# Reshaping a minibinder against a DUF4440 domain-containing protein

The target was a bacterial DUF4440 domain-containing protein.

Target sequence: MPSTQTGKETAVSAAVEALRKAMVAGDKAVLEKLAMDELSYGHSSGRLENKAEFIATLTSGKAGFSAIELGDQTVNVVDKIALVRHVFNGTRRKEGDKMKLAILTVWLQQPDQWKLLARQAARL

Starting binder sequence: MMELTPKMHELLIRIYEELEKQPPSRELEGLMRRLKRIIESGRFDEKEARELFRRIKEQLDPLDNPDLFELIDDFYEEVKRASR

The predicted pose of the binder on its target:
Amino acid sequence: MPSTQTGKETAVSAAVEALRKAMVAGDKAVLEKLAMDELSYGHSSGRLENKAEFIATLTSGKAGFSAIELGDQTVNVVDKIALVRHVFNGTRRKEGDKMKLAILTVWLQQPDQWKLLARQAARL
Amino acid sequence: MMELTPKMHELLIRIYEELEKQPPSRELEGLMRRLKRIIESGRFDEKEARELFRRIKEQLDPLDNPDLFELIDDFYEEVKRASR
């Protein structure tokens, strides 16, 4: 694992991109590898999901995005914790509904990769 | 104006039930009253219904409400079938 600030920022950004792709694909195996078992996933309503609930929602076929674009991304690494903020622009698969959310993700450095520990969305 | 098919009627009732689970708000309550009028009358204007559901969806997050968004999609599909 990278030990420099820039190396850590690069690794975290790659993990964020992998999460984006996995959410679009509904890729259960990748989602399971990217998330801590302790994941706390917060929706813009304030409703929380654990890891299993988060993955089940994205893989159920009932919810999904045909596209996710992340903008205005900032990465702040503090030792083994990374705070990533971005604007989440999603296109819903079925009706093409657009949504725009301000997102905070919190990542924890593990021996082999960075894993998602928490996510909180707010409506824009 | 269209008349609700039995499937449309069932879907709208289920949508209303999902909306009842949401935290109340002045805006959502007004939209729910419009939906209830459609259910009770059994008739609707397609353009008005699409605008109503667009405003309802603006109040909600599809990842937070996957069942509700799916029910709305199913209603649109039934409208298309009935219009063919």

All structures and binding effects described here were predicted by computation, and none was measured.

## K57A + Y76M + K80R

In the predictions, K57A + Y76M + K80R behaved as an improved binder, and it became the working design. The binder's Lys57, in helix 3, had paired with target Asp97 but sat close to the like charge of target Arg92. Alanine removed that charge and still touched Asp97. In helix 4, Met76 took over the tyrosine's contact with target Glu95, while Arg80 formed a new salt bridge to that glutamate, as did the binder's Arg50. Better charge matching probably helped, though no swap was tested alone.

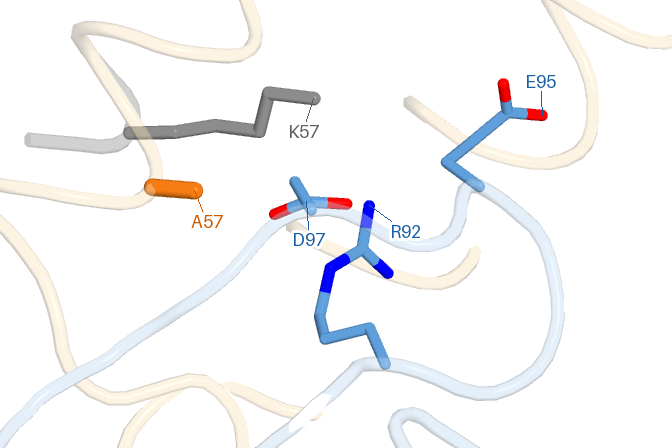
K57A beside target Arg92, Glu95 and Asp97, with the old side chain in gray, the new one in orange and target residues in blue. Here and below, any dashes link polar atoms that lie close in one sampled model; only those that persist from model to model count as bonds in the text.

## P24V + I38F + M76Y

According to the structural model, P24V + I38F + M76Y left binding about the same, so the working design stood. Binder positions 24 and 38 made no lasting contact with the target before or after. Tyr76 lay against target Glu95 as methionine had, suggesting that Y76M had mattered little to the earlier gain.

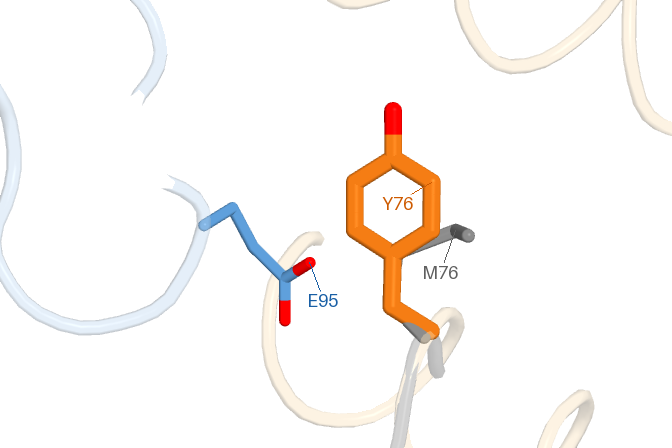
M76Y beside target Glu95.

## A57Y + P62F + D64L

A57Y + P62F + D64L: a far worse binder by prediction, and one that was set aside. In the loop between binder helices 3 and 4, Pro62 had rested against target Arg92 and Met99, while Asp64 had hydrogen-bonded to target Ser45 and formed a salt bridge with Arg47. A leucine side chain could supply neither polar interaction, and the aromatic rings added considerable bulk. The candidate could not be placed reliably on the target, so these explanations were inferred from the old contacts.

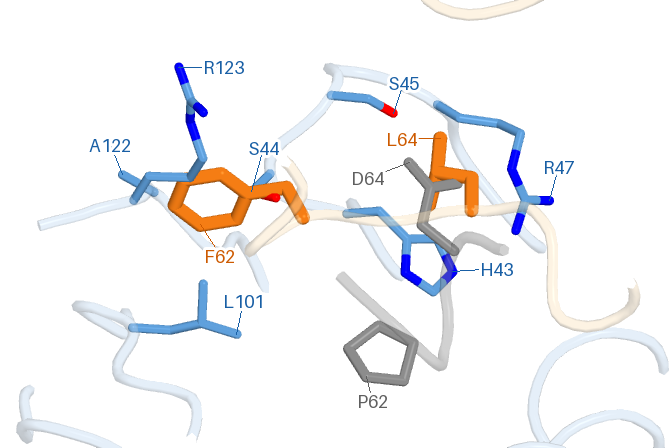
P62F and D64L laid onto the earlier design's pose, near target His43, Ser45 and Arg47.

## R50Y + L63V + R80M

The R50Y + L63V + R80M candidate looked like a much worse binder in the model and was dropped. It had no dependable pose to inspect. Replacing both arginines removed the charges that had paired with target Glu95, and the shorter valine may have fallen short of target Leu58 and Phe65, where the binder's Leu63 had nestled.

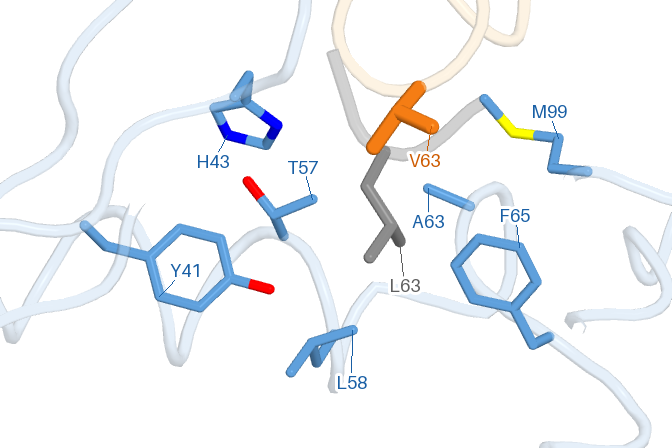
L63V among target residues including Thr57, Leu58, Ala63 and Phe65.

## R50T + P62D + L63F

Should the binder carry R50T + P62D + L63F, the prediction ran, its affinity would fall sharply. The candidate's placement was uncertain, and it was not kept. Threonine gave up the salt bridge to target Glu95, aspartate removed the proline's restraint on the loop, and phenylalanine may have fitted poorly against target Leu58 and Phe65 despite being hydrophobic.

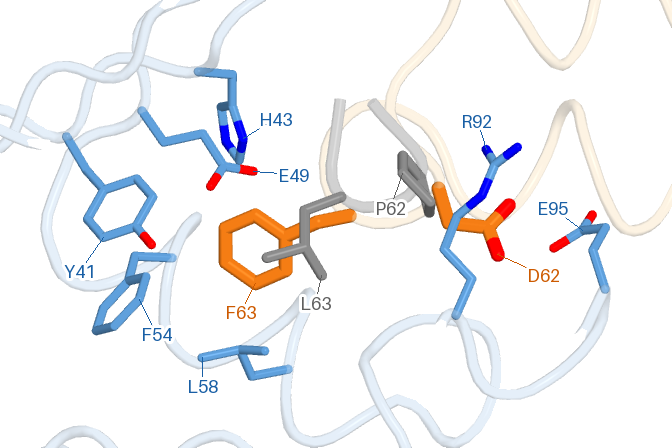
L63F and P62D with target residues including Tyr41, His43, Leu58 and Arg92.

## D61Q + L63Q + D64S

Candidate D61Q + L63Q + D64S behaved as a severely compromised binder when modelled and was discarded. It changed the stretch of loop that had touched target Met99, Leu58, Phe65 and Arg47, and no convincing complex emerged. A polar glutamine at 63 was presumably ill suited to the hydrophobic patch, and serine at 64 had no charge to offer target Arg47.

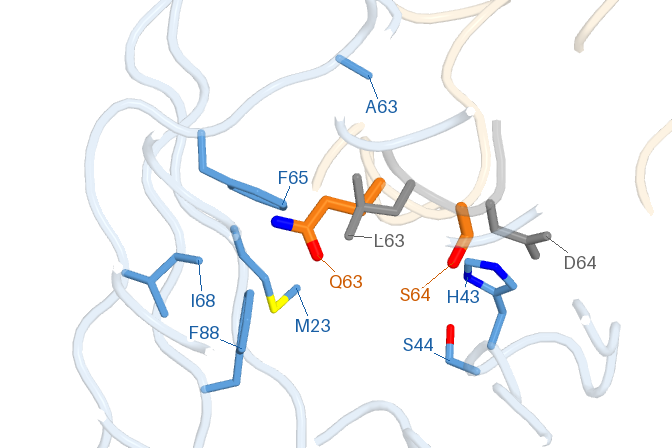
L63Q and D64S superposed on the earlier design's pose, near target His43, Ser44, Ala63 and Phe65.

## P62M + E70W + D73N

According to the model, P62M + E70W + D73N greatly decreased binding, and the working design was retained. Along binder helix 4, Glu70 had paired with target Lys62 and Asp73 with target Arg92. The candidate lost both acids along with the loop proline. Any of these losses could have mattered, and its pose was too uncertain to tell them apart.

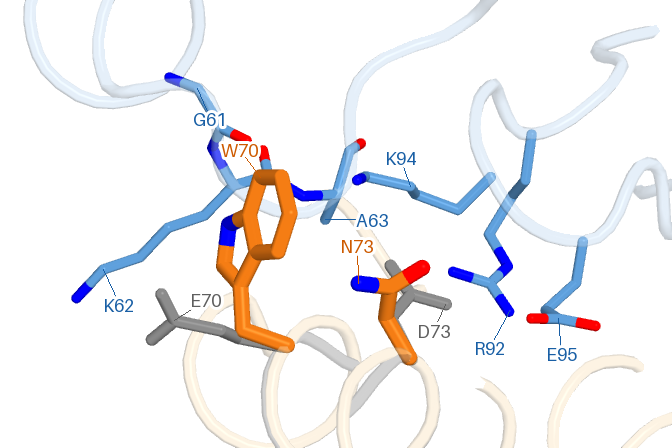
D73N and E70W laid onto the earlier design's pose, near target Lys62, Arg92, Lys94 and Glu95.

## Q59L + L60V + F69E

Q59L + L60V + F69E: a better predicted binder, and the new working design. The binder's Phe69, in helix 4, had simply leaned on target Arg92. Glutamate kept that contact, added a salt bridge and also touched target Ala63. In the loop, Val60 gained a backbone hydrogen bond to the same arginine, whereas nearby Leu59 only grazed target Met99 and Arg123.

Farther off, the binder's Arg50 gained bonds to target Asp97 and the backbone of Glu95, although its Glu70 lost the salt bridge to target Lys62. Giving Arg92 a new acidic partner was an attractive explanation, but the swaps shared the credit.

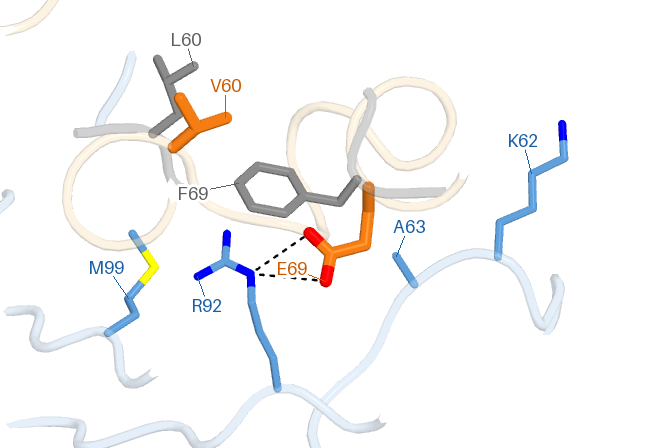
F69E and L60V with target Lys62, Ala63, Arg92 and Met99.

## Q22V + E29R + D73L

In the computed complex, the Q22V + E29R + D73L candidate looked like a far worse binder than the working design, and it went no further. Binder positions 22 and 29 had no steady partner on the target either way. Leu73 touched target Lys94 and Glu95 but lacked the aspartate's charge, and the binder's Arg50 lost its bonds to target Glu95 and Asp97. Removing an acid next to Glu95 might have seemed helpful, but Asp73 also lay against the positive Lys94, which may have counted for more.

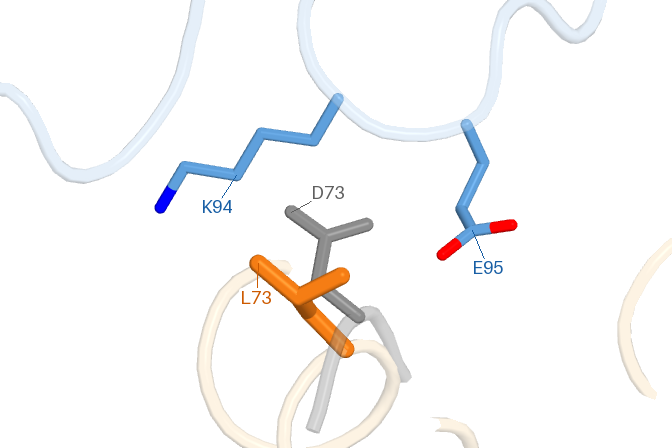
D73L beside target Lys94 and Glu95.

## S41A + N65F + D73L

Were the binder to carry S41A + N65F + D73L, its affinity was expected to drop steeply, so these swaps were left behind. No trustworthy pose was found. The binder's Ser41 and Asn65 had made no steady target contact, and suspicion fell on D73L, which this candidate shared with the previous one.

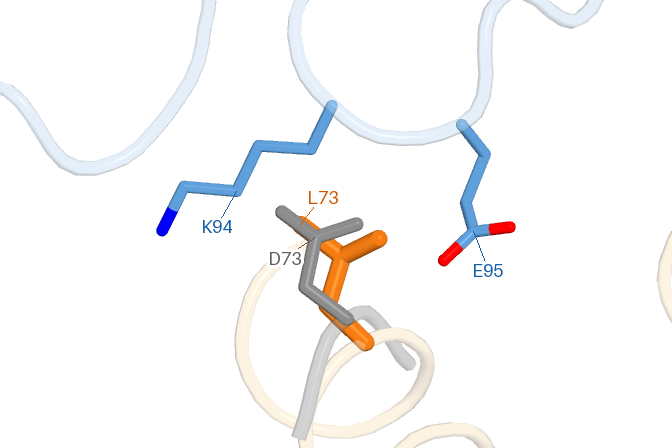
D73L with the target's Lys94 and Glu95.

## R50E + R54A + L63F

Candidate R50E + R54A + L63F behaved as a badly weakened binder in the predictions and was rejected. Reversing the charge at binder position 50 probably turned attraction to target Glu95 and Asp97 into repulsion, while R54A removed another arginine next to Asp97. Phenylalanine again replaced Leu63, which by now contacted target Thr57, Leu58, Ala63 and Phe65. With no reliable pose, these effects could not be separated.

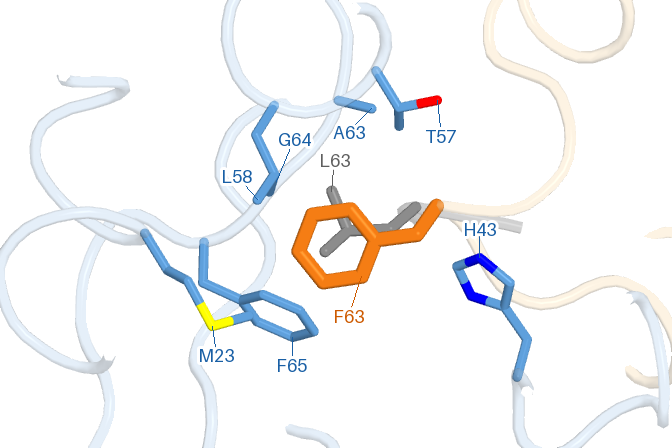
L63F among target residues including Met23, Thr57, Leu58 and Phe65.

## A57K + E69F + R80E

The structural model indicated that A57K + E69F + R80E decreased binding, and the candidate was not adopted. The binder's Lys57 regained its salt bridge to target Asp97 but again brought positive charge near Arg92, which the restored Phe69 could touch but not neutralize. Glu80 let go of target Glu95, and the binder's Arg50 lost its bonds to Glu95 and Asp97. A renewed bridge from binder Asp73 to target Arg92 evidently did not compensate.

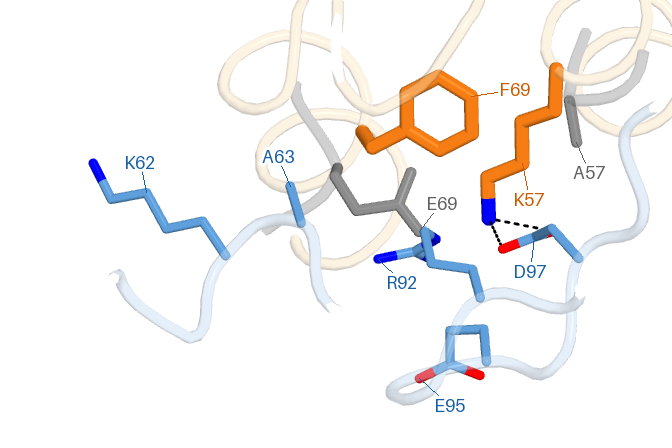
A57K and E69F with target Lys62, Ala63, Arg92, Glu95 and Asp97.

## P23H + L59Y + E69Y

P23H + L59Y + E69Y: a worse binder as modelled, leaving the working design in place. His23 lost the proline's contact with target Ser45, and Tyr69 lay on target Arg92 without a salt bridge. Tyr59 made a backbone hydrogen bond to target Arg123, but the binder's Arg50 and Ala57 both lost polar contacts. As in the preceding candidate, an aromatic ring at 69 accompanied a decline, consistent with a preference for glutamate there.

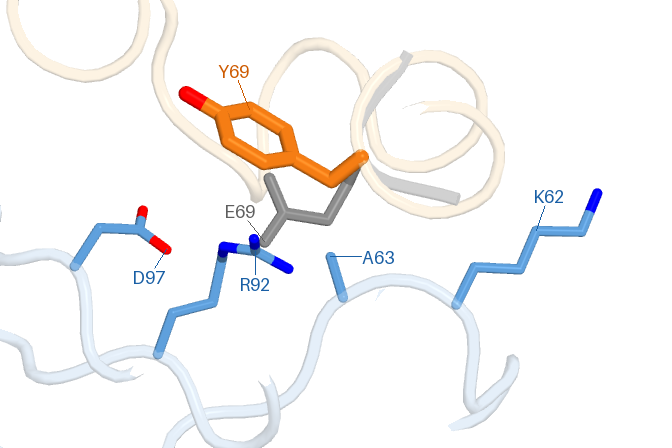
E69Y with target Lys62, Ala63, Arg92 and Asp97.

## A57E + V60M + P62D

The A57E + V60M + P62D candidate looked like a far poorer binder by computation and was passed over. All three original residues had touched target Arg92, with Ala57 and Val60 making backbone hydrogen bonds. Adding acids near an arginine might sound favorable, yet no well-defined complex resulted. Glu57 may have been repelled by target Asp97, or the loop may have lost its shape without proline.

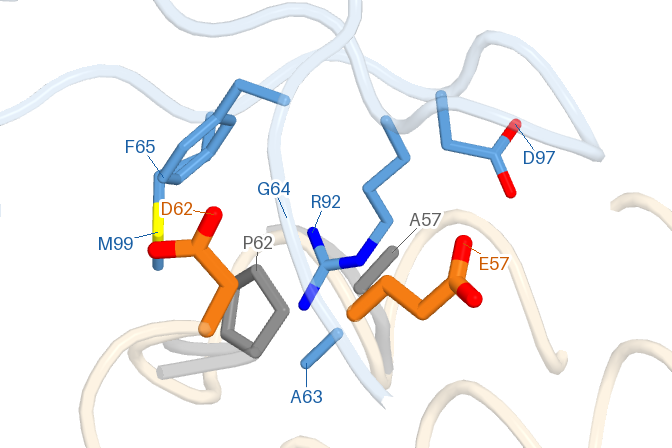
P62D and A57E laid onto the earlier design's pose, near target Phe65, Arg92, Asp97 and Met99.

## P23L + D64Q + E70Y

With P23L + D64Q + E70Y, the binder's affinity was predicted to fall a long way, and the swaps were not taken up. Glutamine could still form hydrogen bonds, but it was longer than Asp64 and had no charge for target Arg47. The other swaps altered residues that had touched target Ser45 and Lys62. The lost salt bridge was a plausible cause, though the pose was too doubtful to check.

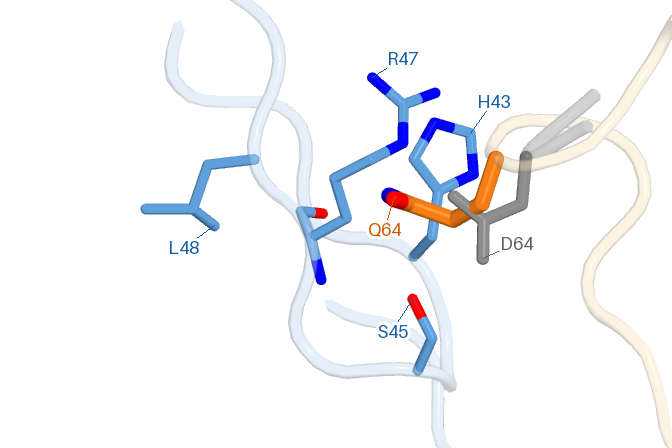
D64Q superposed on the earlier design's pose, with target His43, Ser45, Arg47 and Leu48.

## R54A + P62L + L63A

When modelled, R54A + P62L + L63A behaved as a heavily impaired binder with no settled position on the target, and it was abandoned. Alanine at 63 removed most of the side chain that had covered target Leu58 and Phe65, probably leaving that patch underfilled. The candidate also gave up the loop proline and the arginine that had rested on target Asp97.

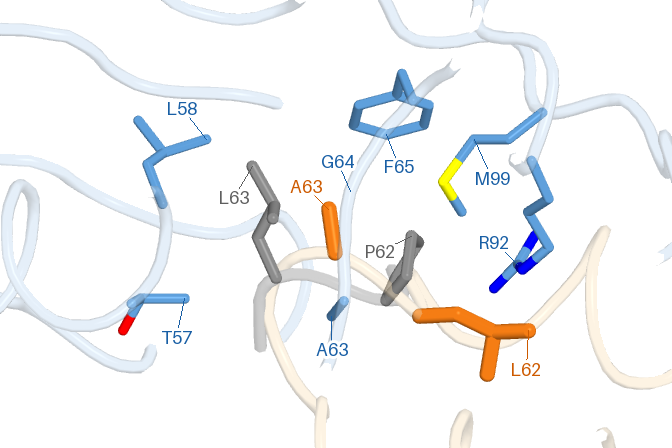
L63A and P62L laid onto the earlier design's pose, near target Thr57, Leu58, Phe65 and Arg92.

## Q22V + S41A + N65F

According to the structural model, Q22V + S41A + N65F increased binding, and this candidate became the working design. The binder's new Phe65 settled against target Ser45, where asparagine had made no steady contact, and neighboring Asp64 gained a hydrogen bond to that serine's backbone. The ring may have steadied this end of the loop, although binder Asp61 lost a hydrogen bond to target His43. Val22 and Ala41 made no lasting target contact.

Each of these swaps had appeared earlier alongside D73L. Their success without it strengthened the case that replacing Asp73 had caused those large losses.

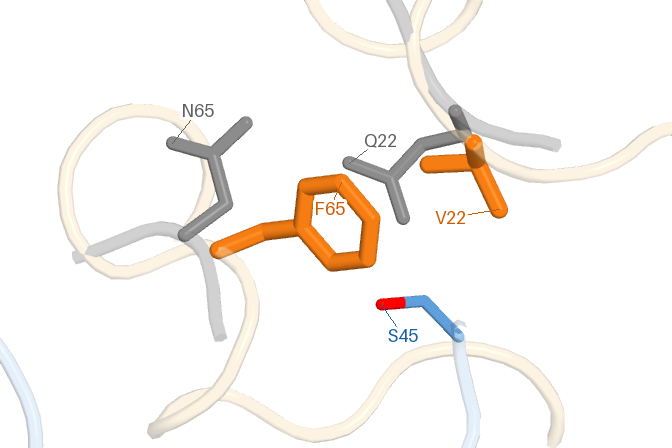
N65F and Q22V with target Ser45.

## F53I + L63E + D64S

F53I + L63E + D64S: a much worse binder in the prediction, and not carried forward. The binder's Phe53 had only brushed target Asp97, so the loop swaps were the likelier cause, though no reliable complex was available to confirm it. Glutamate would have brought a charge to the hydrophobic patch, and serine could not reproduce the salt bridge from Asp64 to target Arg47.

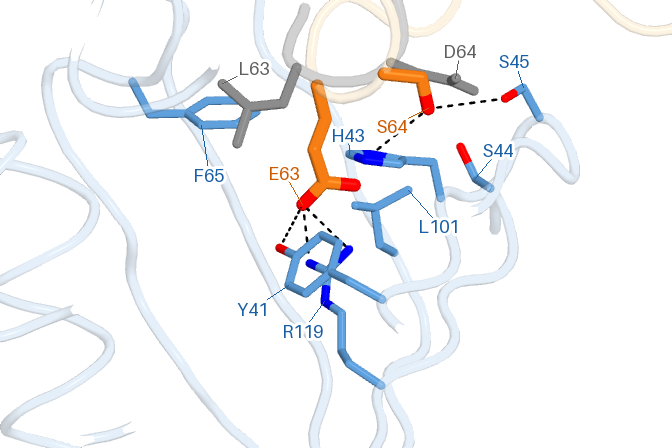
L63E and D64S with target residues including Tyr41, His43, Ser45 and Phe65.

## V60N + F65V + M76Y

The V60N + F65V + M76Y candidate looked like a far worse binder in the model, and the working design was kept. Valine removed the ring that had lain on target Ser45, and asparagine may have disturbed the loop where Val60 made its backbone bond to target Arg92. Tyrosine at 76 had been tolerated before. The candidate had no credible pose, and the old contacts did not fully explain so large a loss.

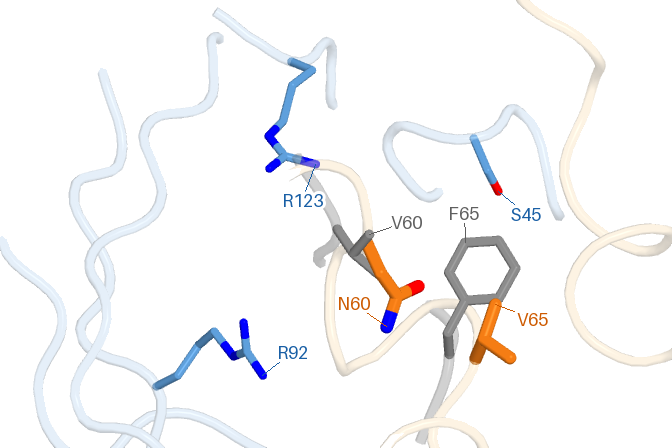
V60N and F65V with target Ser45, Arg92 and Arg123.

## The final design and what the target favored

The best design combined K57A + Y76M + K80R, Q59L + L60V + F69E and Q22V + S41A + N65F. It was predicted to bind far better than the starting design, with moderate confidence in the modelled interface.

Final binder sequence: MMELTPKMHELLIRIYEELEKVPPSRELEGLMRRLKRIIEAGRFDEKEARELFRRIAELVDPLDFPDLEELIDDFMEEVRRASR

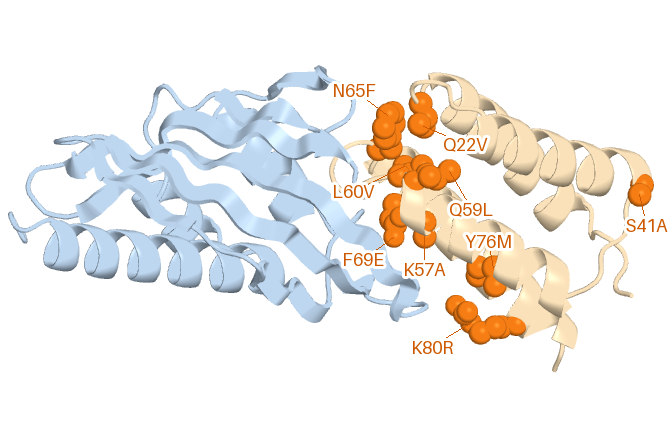
The whole final complex, with the target in pale blue, the binder in pale orange and side chains that differ from the start as orange spheres.

The predictions favored an interface centered on the binder loop between helices 3 and 4. That meant a rigid Pro62 against target Phe65 and Arg92, a medium-sized aliphatic Leu63 on the patch around target Leu58 and Phe65, and a short, acidic Asp64 bonded to target Ser45 and Arg47. Every candidate that changed one of these fared far worse, though always with other swaps present. On either side, the best design had Val60 making a backbone bond to target Arg92 and an aromatic ring at 65 against target Ser45.

Around the loop, the predictions favored matched charges. Binder arginines at 50, 54 and 80 faced the target's acidic Glu95 and Asp97, and a small, neutral Ala57 sat by target Arg92 and Asp97. Along helix 4, acids met the target's basic residues: Asp67 and Glu70 at Lys62, Glu69 at Arg92, and Asp73 at Lys94. Binder position 76 appeared to accept either methionine or tyrosine.

The changes to avoid, as far as grouped swaps could show, were resizing Leu63 or making it polar, replacing Pro62, removing the charge from Asp64 or Asp73, putting an aromatic ring at 69 or a large or charged side chain at 57, and stripping away the arginines that faced the target's acids.